Mutating a minibinder against a DarT domain-containing protein

A tyrosine in a surface loop, set with a tryptophan between two lysines, marks the binding site on this DarT domain-containing protein from Actinomycetes. The binder is a helical miniprotein of 90 residues.

Target sequence, possibly one domain of the full protein: MPARPTPTEVFHFTHVDHLATIISQGLLADTTAQHSGNLTHEVGNAQIKQQRRQRQVPTDQGLSVADHVPFYFAPRSPMMYSIAKGNVPTYQDGIGRLIYLHSDLDHLYALGYRPILTDRNAALNVAEFRQFVLQDPLEDGFIDWPLMRAKYWKSTDDAPDRRERRMAEALVQGRVGWEAITAISTRNQQVADEVNSILTGARVSLPVNVRGGWYF

Starting binder sequence: MEDFLEDKEEFIKAYRNAKSIKEALDIAEFFAFYVAENPEVVREYIESVEDEETREELRRQFERFEEALRRGDREGKFEAGKLILAILAR

The two are predicted to dock like this:
């Protein structure tokens, strides 16, 4: 299996209306954000969020998956696809209102974060967890890097778990500060302009890219 | 263009190796999404195709694809995209 890319990019998508709060308070784990009342839009599937609140992270004693900020290793995730198909009843505001926040494992580590990696959808009982260590090339196939780059990721008869392996995650306990975010990607220029206006108003600066193909 | 050539071969390989009609249609759907997001590079590729008969066939399907996009015809878009992939995968 190939080694992890350098940098190992990671992605979190959220509603653009959350961006100003994320700049000032950071990107919060689901349990922390829910208690603070900072969420104005429910993006995730409610049943999956409940499963994540119940799933314990073996390497973080006493903490659930929902106590971590999640990142995927690629855009065009199965969750984004589900939203595009109208299969997430809790989300009403159109797929174009979602933005991708970029980071990477190397940057997170340098800032003092210690991500926990999953080989697939972390909500699954069969998901395996591994503490990220900077020197690990991750070339043993724990994360399927060719699958993260693949344009087509649905499960097949020969590989019935492809969809779930595409949902491999990096989990950061509690909170990820604004300094960890390296870029933002949007569905179209209109939302990119809105993002840039928010950044200017908060007196911060980041690359903002239009990536229509990341939204199906 | 180099990214497109690599991406195109990924779709072609997956389509040829599909083990069911459903799998082939799912791959074609993902290809249609890809064409919709990369129309200029797809057009550039079609114009570079050396075989005139193949180039003309691709042009016809790409025009149908673009018209379906303008009309908001989701089914027409996927049908034209599927035909483009089928031609490429011959």
């Amino acid at each position: 299996m190939p080694a992890r890319p350098t940098p190992t990019e990671v992605f979190h998508f959220t509603h653009v209306d959350h961006l100003a709060t994320i700049i000032s308070q950071g990107l919060l784990a689901d349990t922390t954000a829910q208690h603070s009342g900072n969420l104005t839009h429910e993006v995730g599937n409610a049943q999956i969020k409940q499963q994540r609140r119940q799933r314990q992270v073996p390497t973080d004693q006493g903490l659930s998956v929902a106590d971590h900020v999640p990142f995927y290793f690629a855009p065009r995730s199965p969750m984004m696809y589900s939203i595009a198909k109208g299969n997430v009843p809790t989300y009403q505001d159109g797929i174009g209102r979602l933005i991708y926040l970029h980071s990477d494992l190397d940057h997170l580590y340098a800032l003092g974060y210690r991500p926990i990696l999953t080989d697939r959808n972390a909500a699954l009982n069969v998901a395996e967890f591994r503490q990220f260590v900077l020197q690990d090339p991750l070339e043993d196939g724990f994360i399927d890097w060719p699958l993260m780059r693949a344009k087509y990721w649905k499960s097949t008869d020969d590989a019935p778990d492809r969809r779930e392996r595409r949902m491999a995650e990096a989990l950061v306990q509690g909170r990820v500060g604004w300094e960890a975010i390296t870029a933002i990607s949007t569905r179209n220029q209109q939302v990119a302009d809105e993002v840039n206006s928010i950044l200017t108003g908060a007196r911060v600066s980041l690359p903002v890219n239009v990536r229509g193909g990341w939204y199906f | 263009m180099e990214d497109f050539l690599e991406d195109k071969e990924e779709f072609i390989k997956a389509y040829r190796n599909a083990k069911s009609i459903k799998e082939a249609l799912d791959i074609a759907e993902f290809f249609a999404f890809y064409v919709a997001e990369n129309p200029e590079v797809v057009r550039e590729y079609i114009e570079s195709v050396e075989d005139e008969e193949t180039r003309e066939e691709l042009r016809r399907q790409f025009e149908r694809f673009e018209e379906a996009l303008r009309r908001g015809d989701r089914e027409g878009k996927f049908e034209a995209g599927k035909l483009i992939l089928a031609i490429l995968a011959r």

All structures here are computed, and each change in binding reflects how a predictive model scores the variant's interface, with nothing measured.

The tyrosine is Y152, in the target's K151–K154 loop. Nearby on the target lie the helical residues Y81 and K85, the loop residue R76 and the terminal F216. The binder faces this site mainly with helices 1 and 2. Each trial makes one mutation in the working design, the best sequence so far, and is compared with it.

Trial 1. F30A scores below the starting design. Binder F30, on helix 2, sits at the center of the interface, against target Y81, Y152, W153, K154 and F216. A phenyl ring suits this largely aromatic surface, and the methyl group of alanine can cover little of it. The variant yields no reliable model of the complex, so lost packing is an inferred explanation. F30 stays.

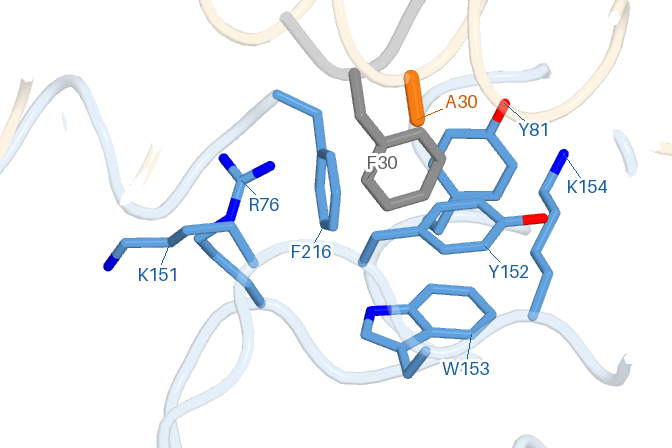
Binder mutation F30A is shown among target Y81, Y152, W153, K154 and F216, with the old side chain in gray, the new one in orange and target residues in blue. Each close-up shows one of several predicted models, with close polar atoms joined by dashes; a bond that most other predictions lack is treated as absent in the text.

Trial 2. D26W is predicted to weaken binding. One turn earlier on helix 2, binder D26 rests against target Y152 and K154 and forms a salt bridge with the lysine. Tryptophan removes the negative charge and adds a bulky ring. Either change could be responsible, and the model cannot place the variant with enough certainty to distinguish them. The aspartate is retained.

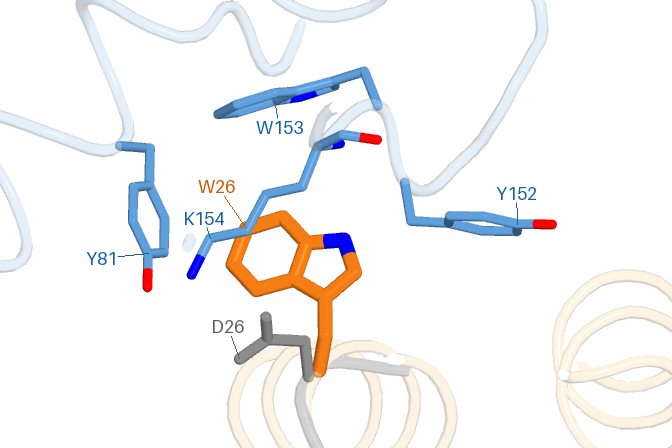
Binder mutation D26W is shown with target Y81, Y152, W153 and K154.

Trial 3. E37R leaves the score essentially unchanged. Binder E37, farther along helix 2, forms a salt bridge with target R187. Arginine instead brings a positive charge near R187, but it also lies against target F216 and hydrogen bonds to its backbone. The new contacts may offset the repulsion, or this edge of the interface may contribute little. The working design keeps E37.

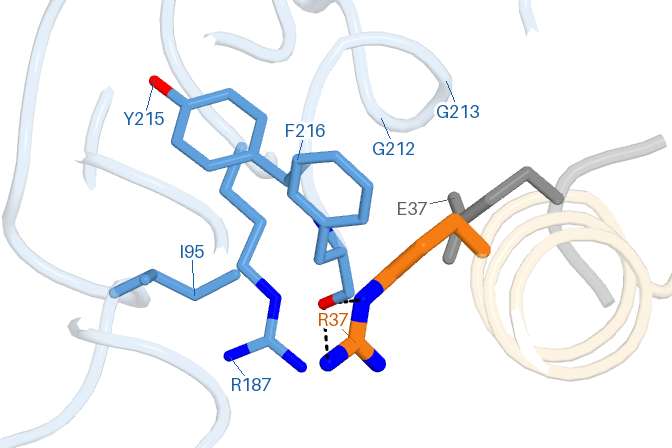
Binder mutation E37R is shown near target R187, G212, G213 and F216.

Trial 4. With K82L, the modelled interface improves. Binder position 82 lies on helix 5, and neither lysine nor leucine makes a persistent contact with the target. The differences appear on helix 2, where binder Y34 now meets target K151 and binder E37 exchanges its salt bridge with target R187 for one with R76. Leucine might steady the binder's fold, or the loss of a positive charge might suit a basic site, but the contacts establish neither explanation. K82L enters the working design.

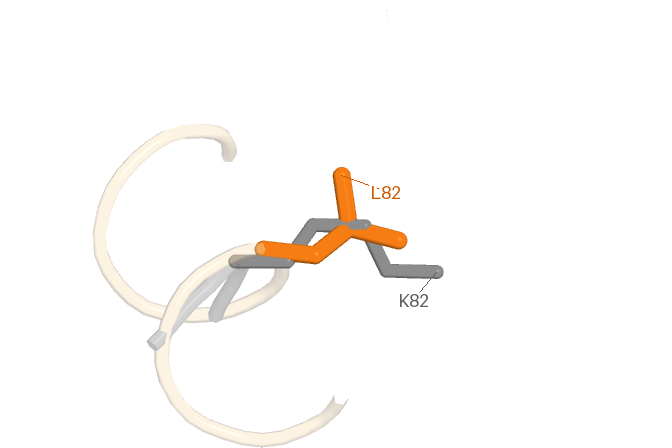
Binder mutation K82L is shown, with no target residue close enough to be drawn.

Trial 5. D7E is inferior by the score. Binder D7, on helix 1, lies against target K151, and glutamate does the same. The mutation preserves the charge and lengthens the side chain by one methylene group. The shorter acid may fit better, although the contacts do not account for the decline. D7 remains.

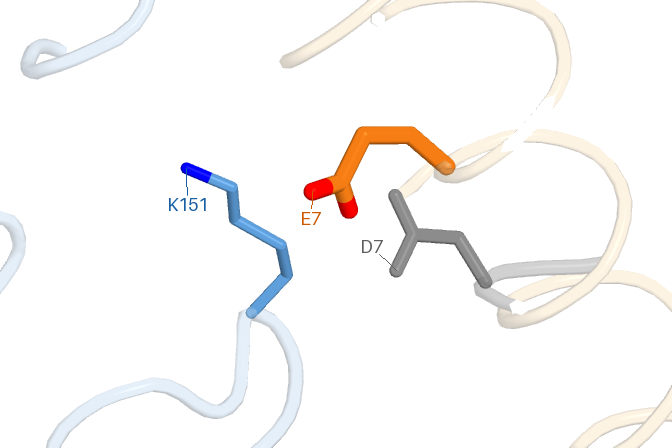
Binder mutation D7E is shown beside target K151.

Trial 6. E29K is predicted to destabilize the complex severely. Binder E29, on helix 2, touches target Y81, hydrogen bonds to it and forms a salt bridge with target K85. A carboxylate can serve both partners, accepting a hydrogen bond from the tyrosine hydroxyl while pairing with the lysine. The variant has no dependable docked structure, but a lysine here would presumably give up that hydrogen bond and repel K85. The mutation is discarded.

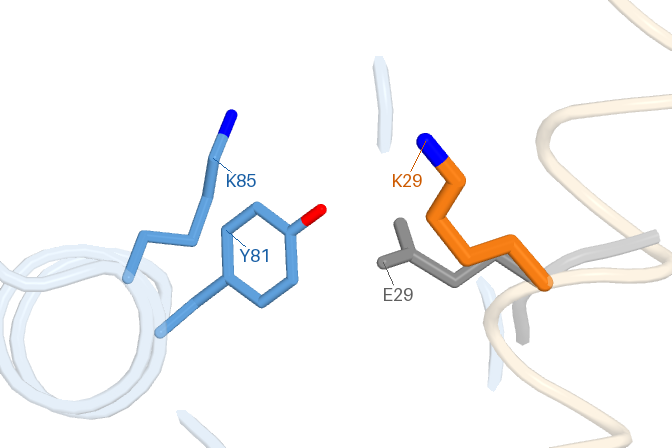
Binder mutation E29K is shown with target Y81 and K85.

Trial 7. D3E scores about level with the working design. Binder D3, near the start of helix 1, has no lasting contact with the target, and the longer glutamate only grazes target K151. Elsewhere, binder Y34 loses its contact with K151 and binder E37 its salt bridge with target R76. That these contacts can vanish at no clear cost suggests that they are weak or variable. D3 is kept.

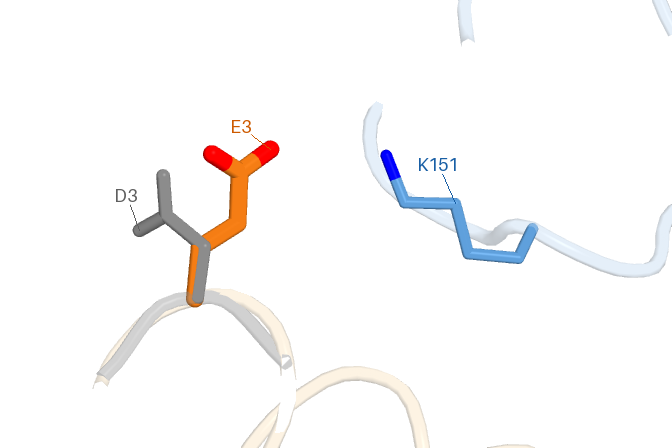
Binder mutation D3E is shown near target K151, with the old binder laid onto the new pose.

Trial 8. Y34E is predicted to strengthen binding. Binder Y34, on helix 2, lies against target K151 but offers it no complementary charge. Glutamate preserves that contact and forms salt bridges with both K151 and target R76. An acid between two basic side chains is a likely source of the gain, which comes even though binder D7 loses touch with K151 and binder E37 no longer pairs with R76. The working design becomes Y34E/K82L.

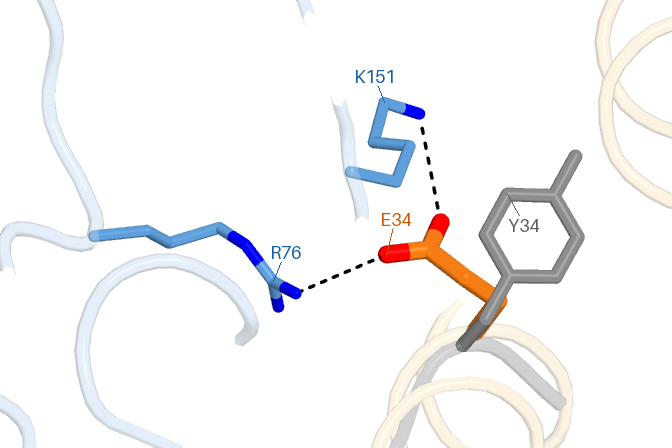
Binder mutation Y34E is shown with target R76 and K151.

Trial 9. Under F33W, the modelled interface deteriorates. Binder F33, on helix 2, packs against target Y81 and F216, and tryptophan reaches the same partners. However, binder E29 loses its packing against Y81, which suggests that the larger ring disturbs the local fit. On helix 1, binder E6 gains a salt bridge with target R149 and binder D7 returns to target K151, evidently without making up the difference. F33 stays.

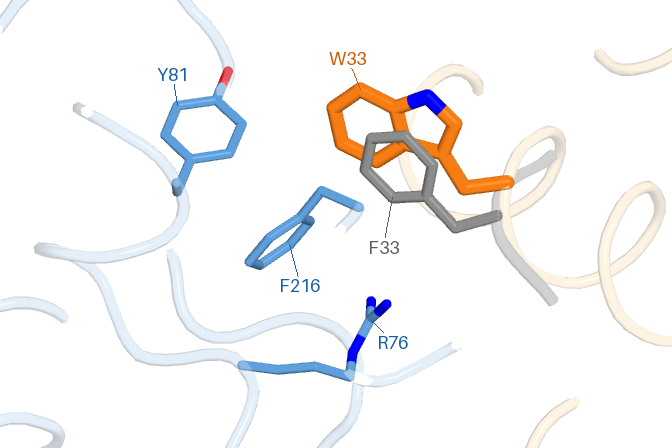
Binder mutation F33W is shown with target R76, Y81 and F216.

Trial 10. F11L scores far below the working design. Binder F11, on helix 1, lies against target K151, whose long aliphatic stem is a good partner for a flat ring. Leucine is also hydrophobic, but it only brushes K151 and target Y152. Binder D7 and E10 gain contacts with K151, including a hydrogen bond from E10 to its backbone, yet these do not rescue the score. The size and shape of the ring appear to matter, and F11 is retained.

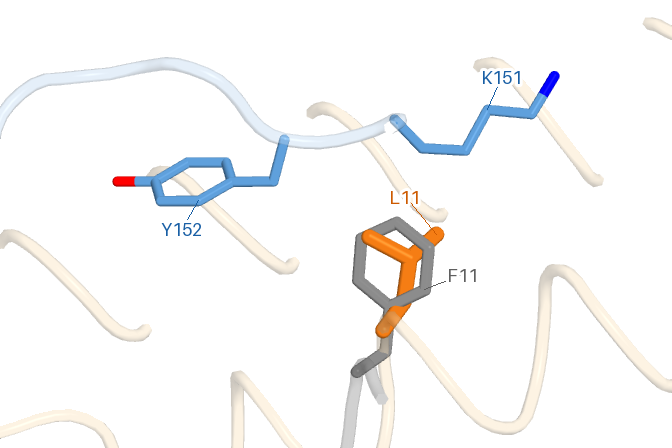
Binder mutation F11L is shown beside target K151 and Y152.

Trial 11. E34Q is predicted to destabilize the complex. Glutamine has nearly the shape of binder E34 but no charge, so the comparison is a fairly clean test of electrostatics. The amide hydrogen bonds to target R76, while the salt bridges with R76 and target K151 disappear, along with the packing against K151. A neutral polar group thus seems an incomplete substitute for the carboxylate. E34 remains.

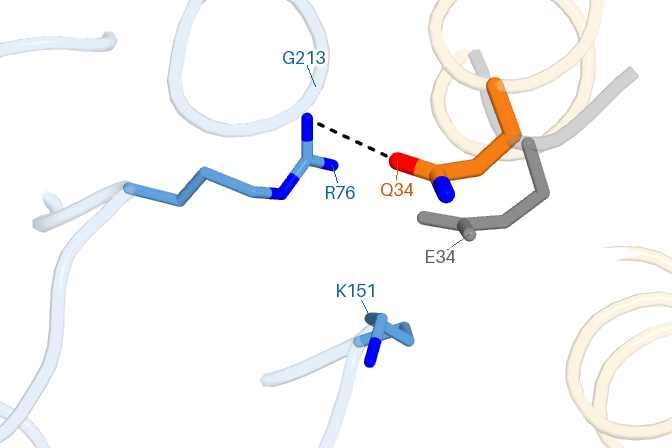
Binder mutation E34Q is shown with target R76, K151 and G213.

Trial 12. A14L is superior by the score. Binder A14, one turn beyond F11 on helix 1, makes no consistent contact with the target. Leucine extends far enough to pack against target Y152, which binder D26, I27 and F30 already meet from helix 2. Burying more of the tyrosine ring under a nonpolar side chain plausibly explains the gain. The working design becomes A14L/Y34E/K82L.

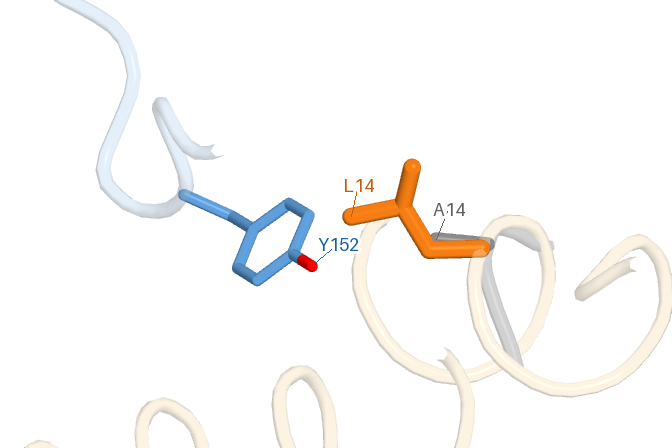
Binder mutation A14L is shown beside target Y152.

Trial 13. F30V is predicted to weaken binding greatly. Binder F30 still occupies the surface formed by target Y81, Y152, W153, K154 and F216, and with valine, as with alanine, no trustworthy arrangement of the complex emerges. Both results suggest that a small aliphatic group cannot replace the ring. Valine also favors helices less, although the two mutations are made in different working designs and cannot be ranked directly. F30 is kept.

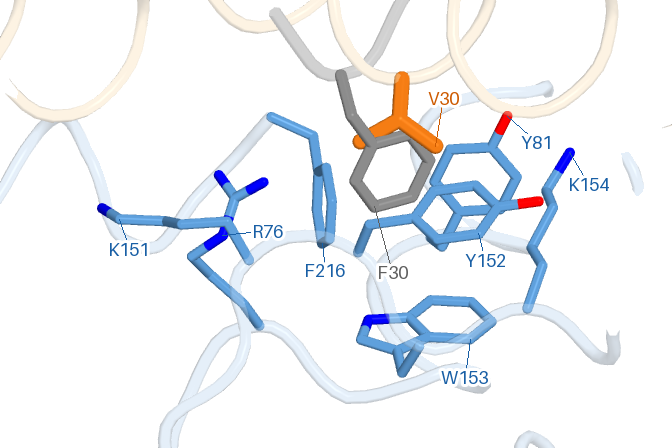
Binder mutation F30V is shown among target Y81, Y152, W153, K154 and F216.

Trial 14. E37D makes no appreciable difference to the score. In the current working design, binder E37 touches target G213 and hydrogen bonds to its backbone, and the shorter aspartate does both as well. Binder K22 no longer lies near the like-charged target K154, with no evident benefit. Together with the earlier arginine variant, this points to a tolerant position. The working design is unchanged.

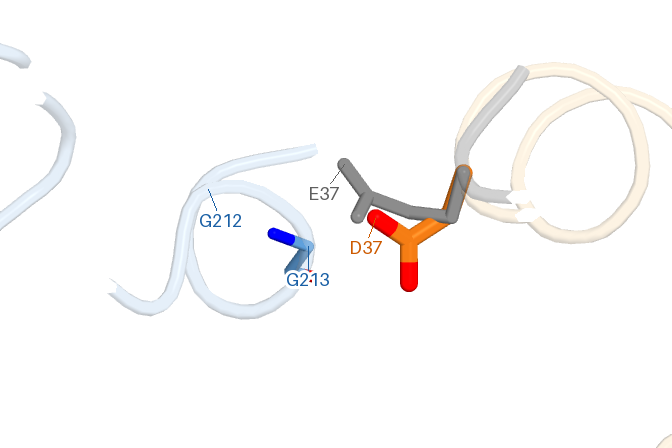
Binder mutation E37D is shown near target G212 and G213.

Trial 15. With E34K, the modelled interface deteriorates sharply. Binder E34 bridges target R76 and K151, whereas lysine loses both salt bridges and makes only glancing contact with K151. Binder F11 also loses a contact it has acquired with target Y152, and a new salt bridge between binder E29 and target K154 does not compensate. The series at position 34 fits an electrostatic explanation: the acid scores best, neutral tyrosine and glutamine fall below it, and the positive residue falls far below. E34 stays.

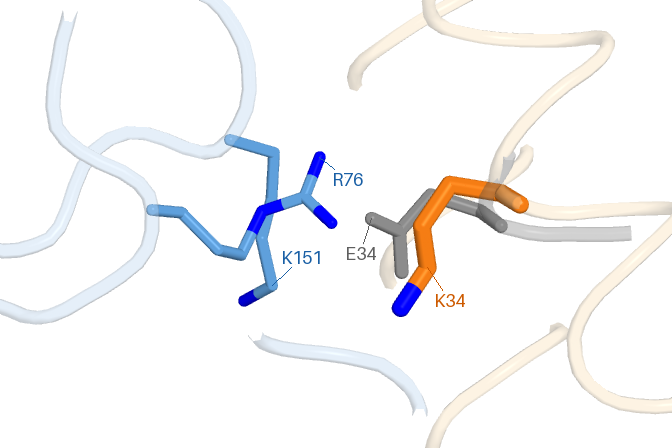
Binder mutation E34K is shown with target R76 and K151.

The best design is A14L/Y34E/K82L, which scores far above the starting design and has a confidently predicted interface.

Final binder sequence: MEDFLEDKEEFIKLYRNAKSIKEALDIAEFFAFEVAENPEVVREYIESVEDEETREELRRQFERFEEALRRGDREGKFEAGLLILAILAR

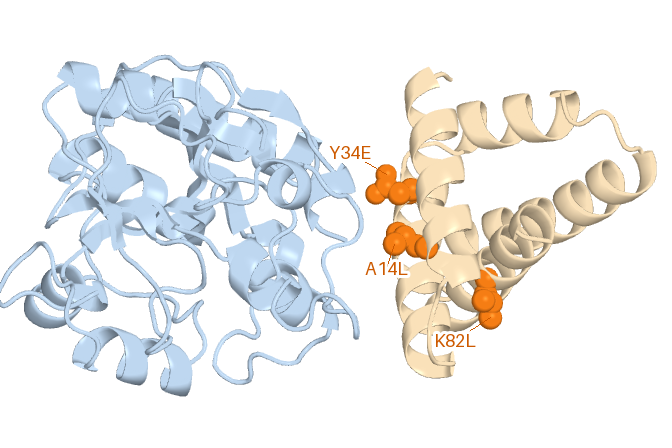
The final complex is shown with the target in pale blue, the binder in pale orange and the side chains that differ from the start as orange spheres.

For this target, the predictions favor a binder with a nonpolar center bordered by acids. The center is phenylalanine at binder position 30, against the target's aromatic cluster, supported by phenylalanine at 33 against target Y81 and F216, phenylalanine at 11 against target K151 and Y152, and leucine at 14 against Y152. Around it, binder D26 pairs with target K154, E29 with Y81 and K85, and E34 with R76 and K151. Aspartate is preferred to glutamate at binder position 7, and leucine to lysine at 82, for reasons the contacts leave open. Positions 3 and 37 tolerate the substitutions tried.

The predictions disfavor smaller aliphatic residues at binder positions 11 and 30, tryptophan at 26 or 33, and a neutral residue at 34. Lysine at 29 or 34 is especially to be avoided, since each of these positions faces positive charge on the target.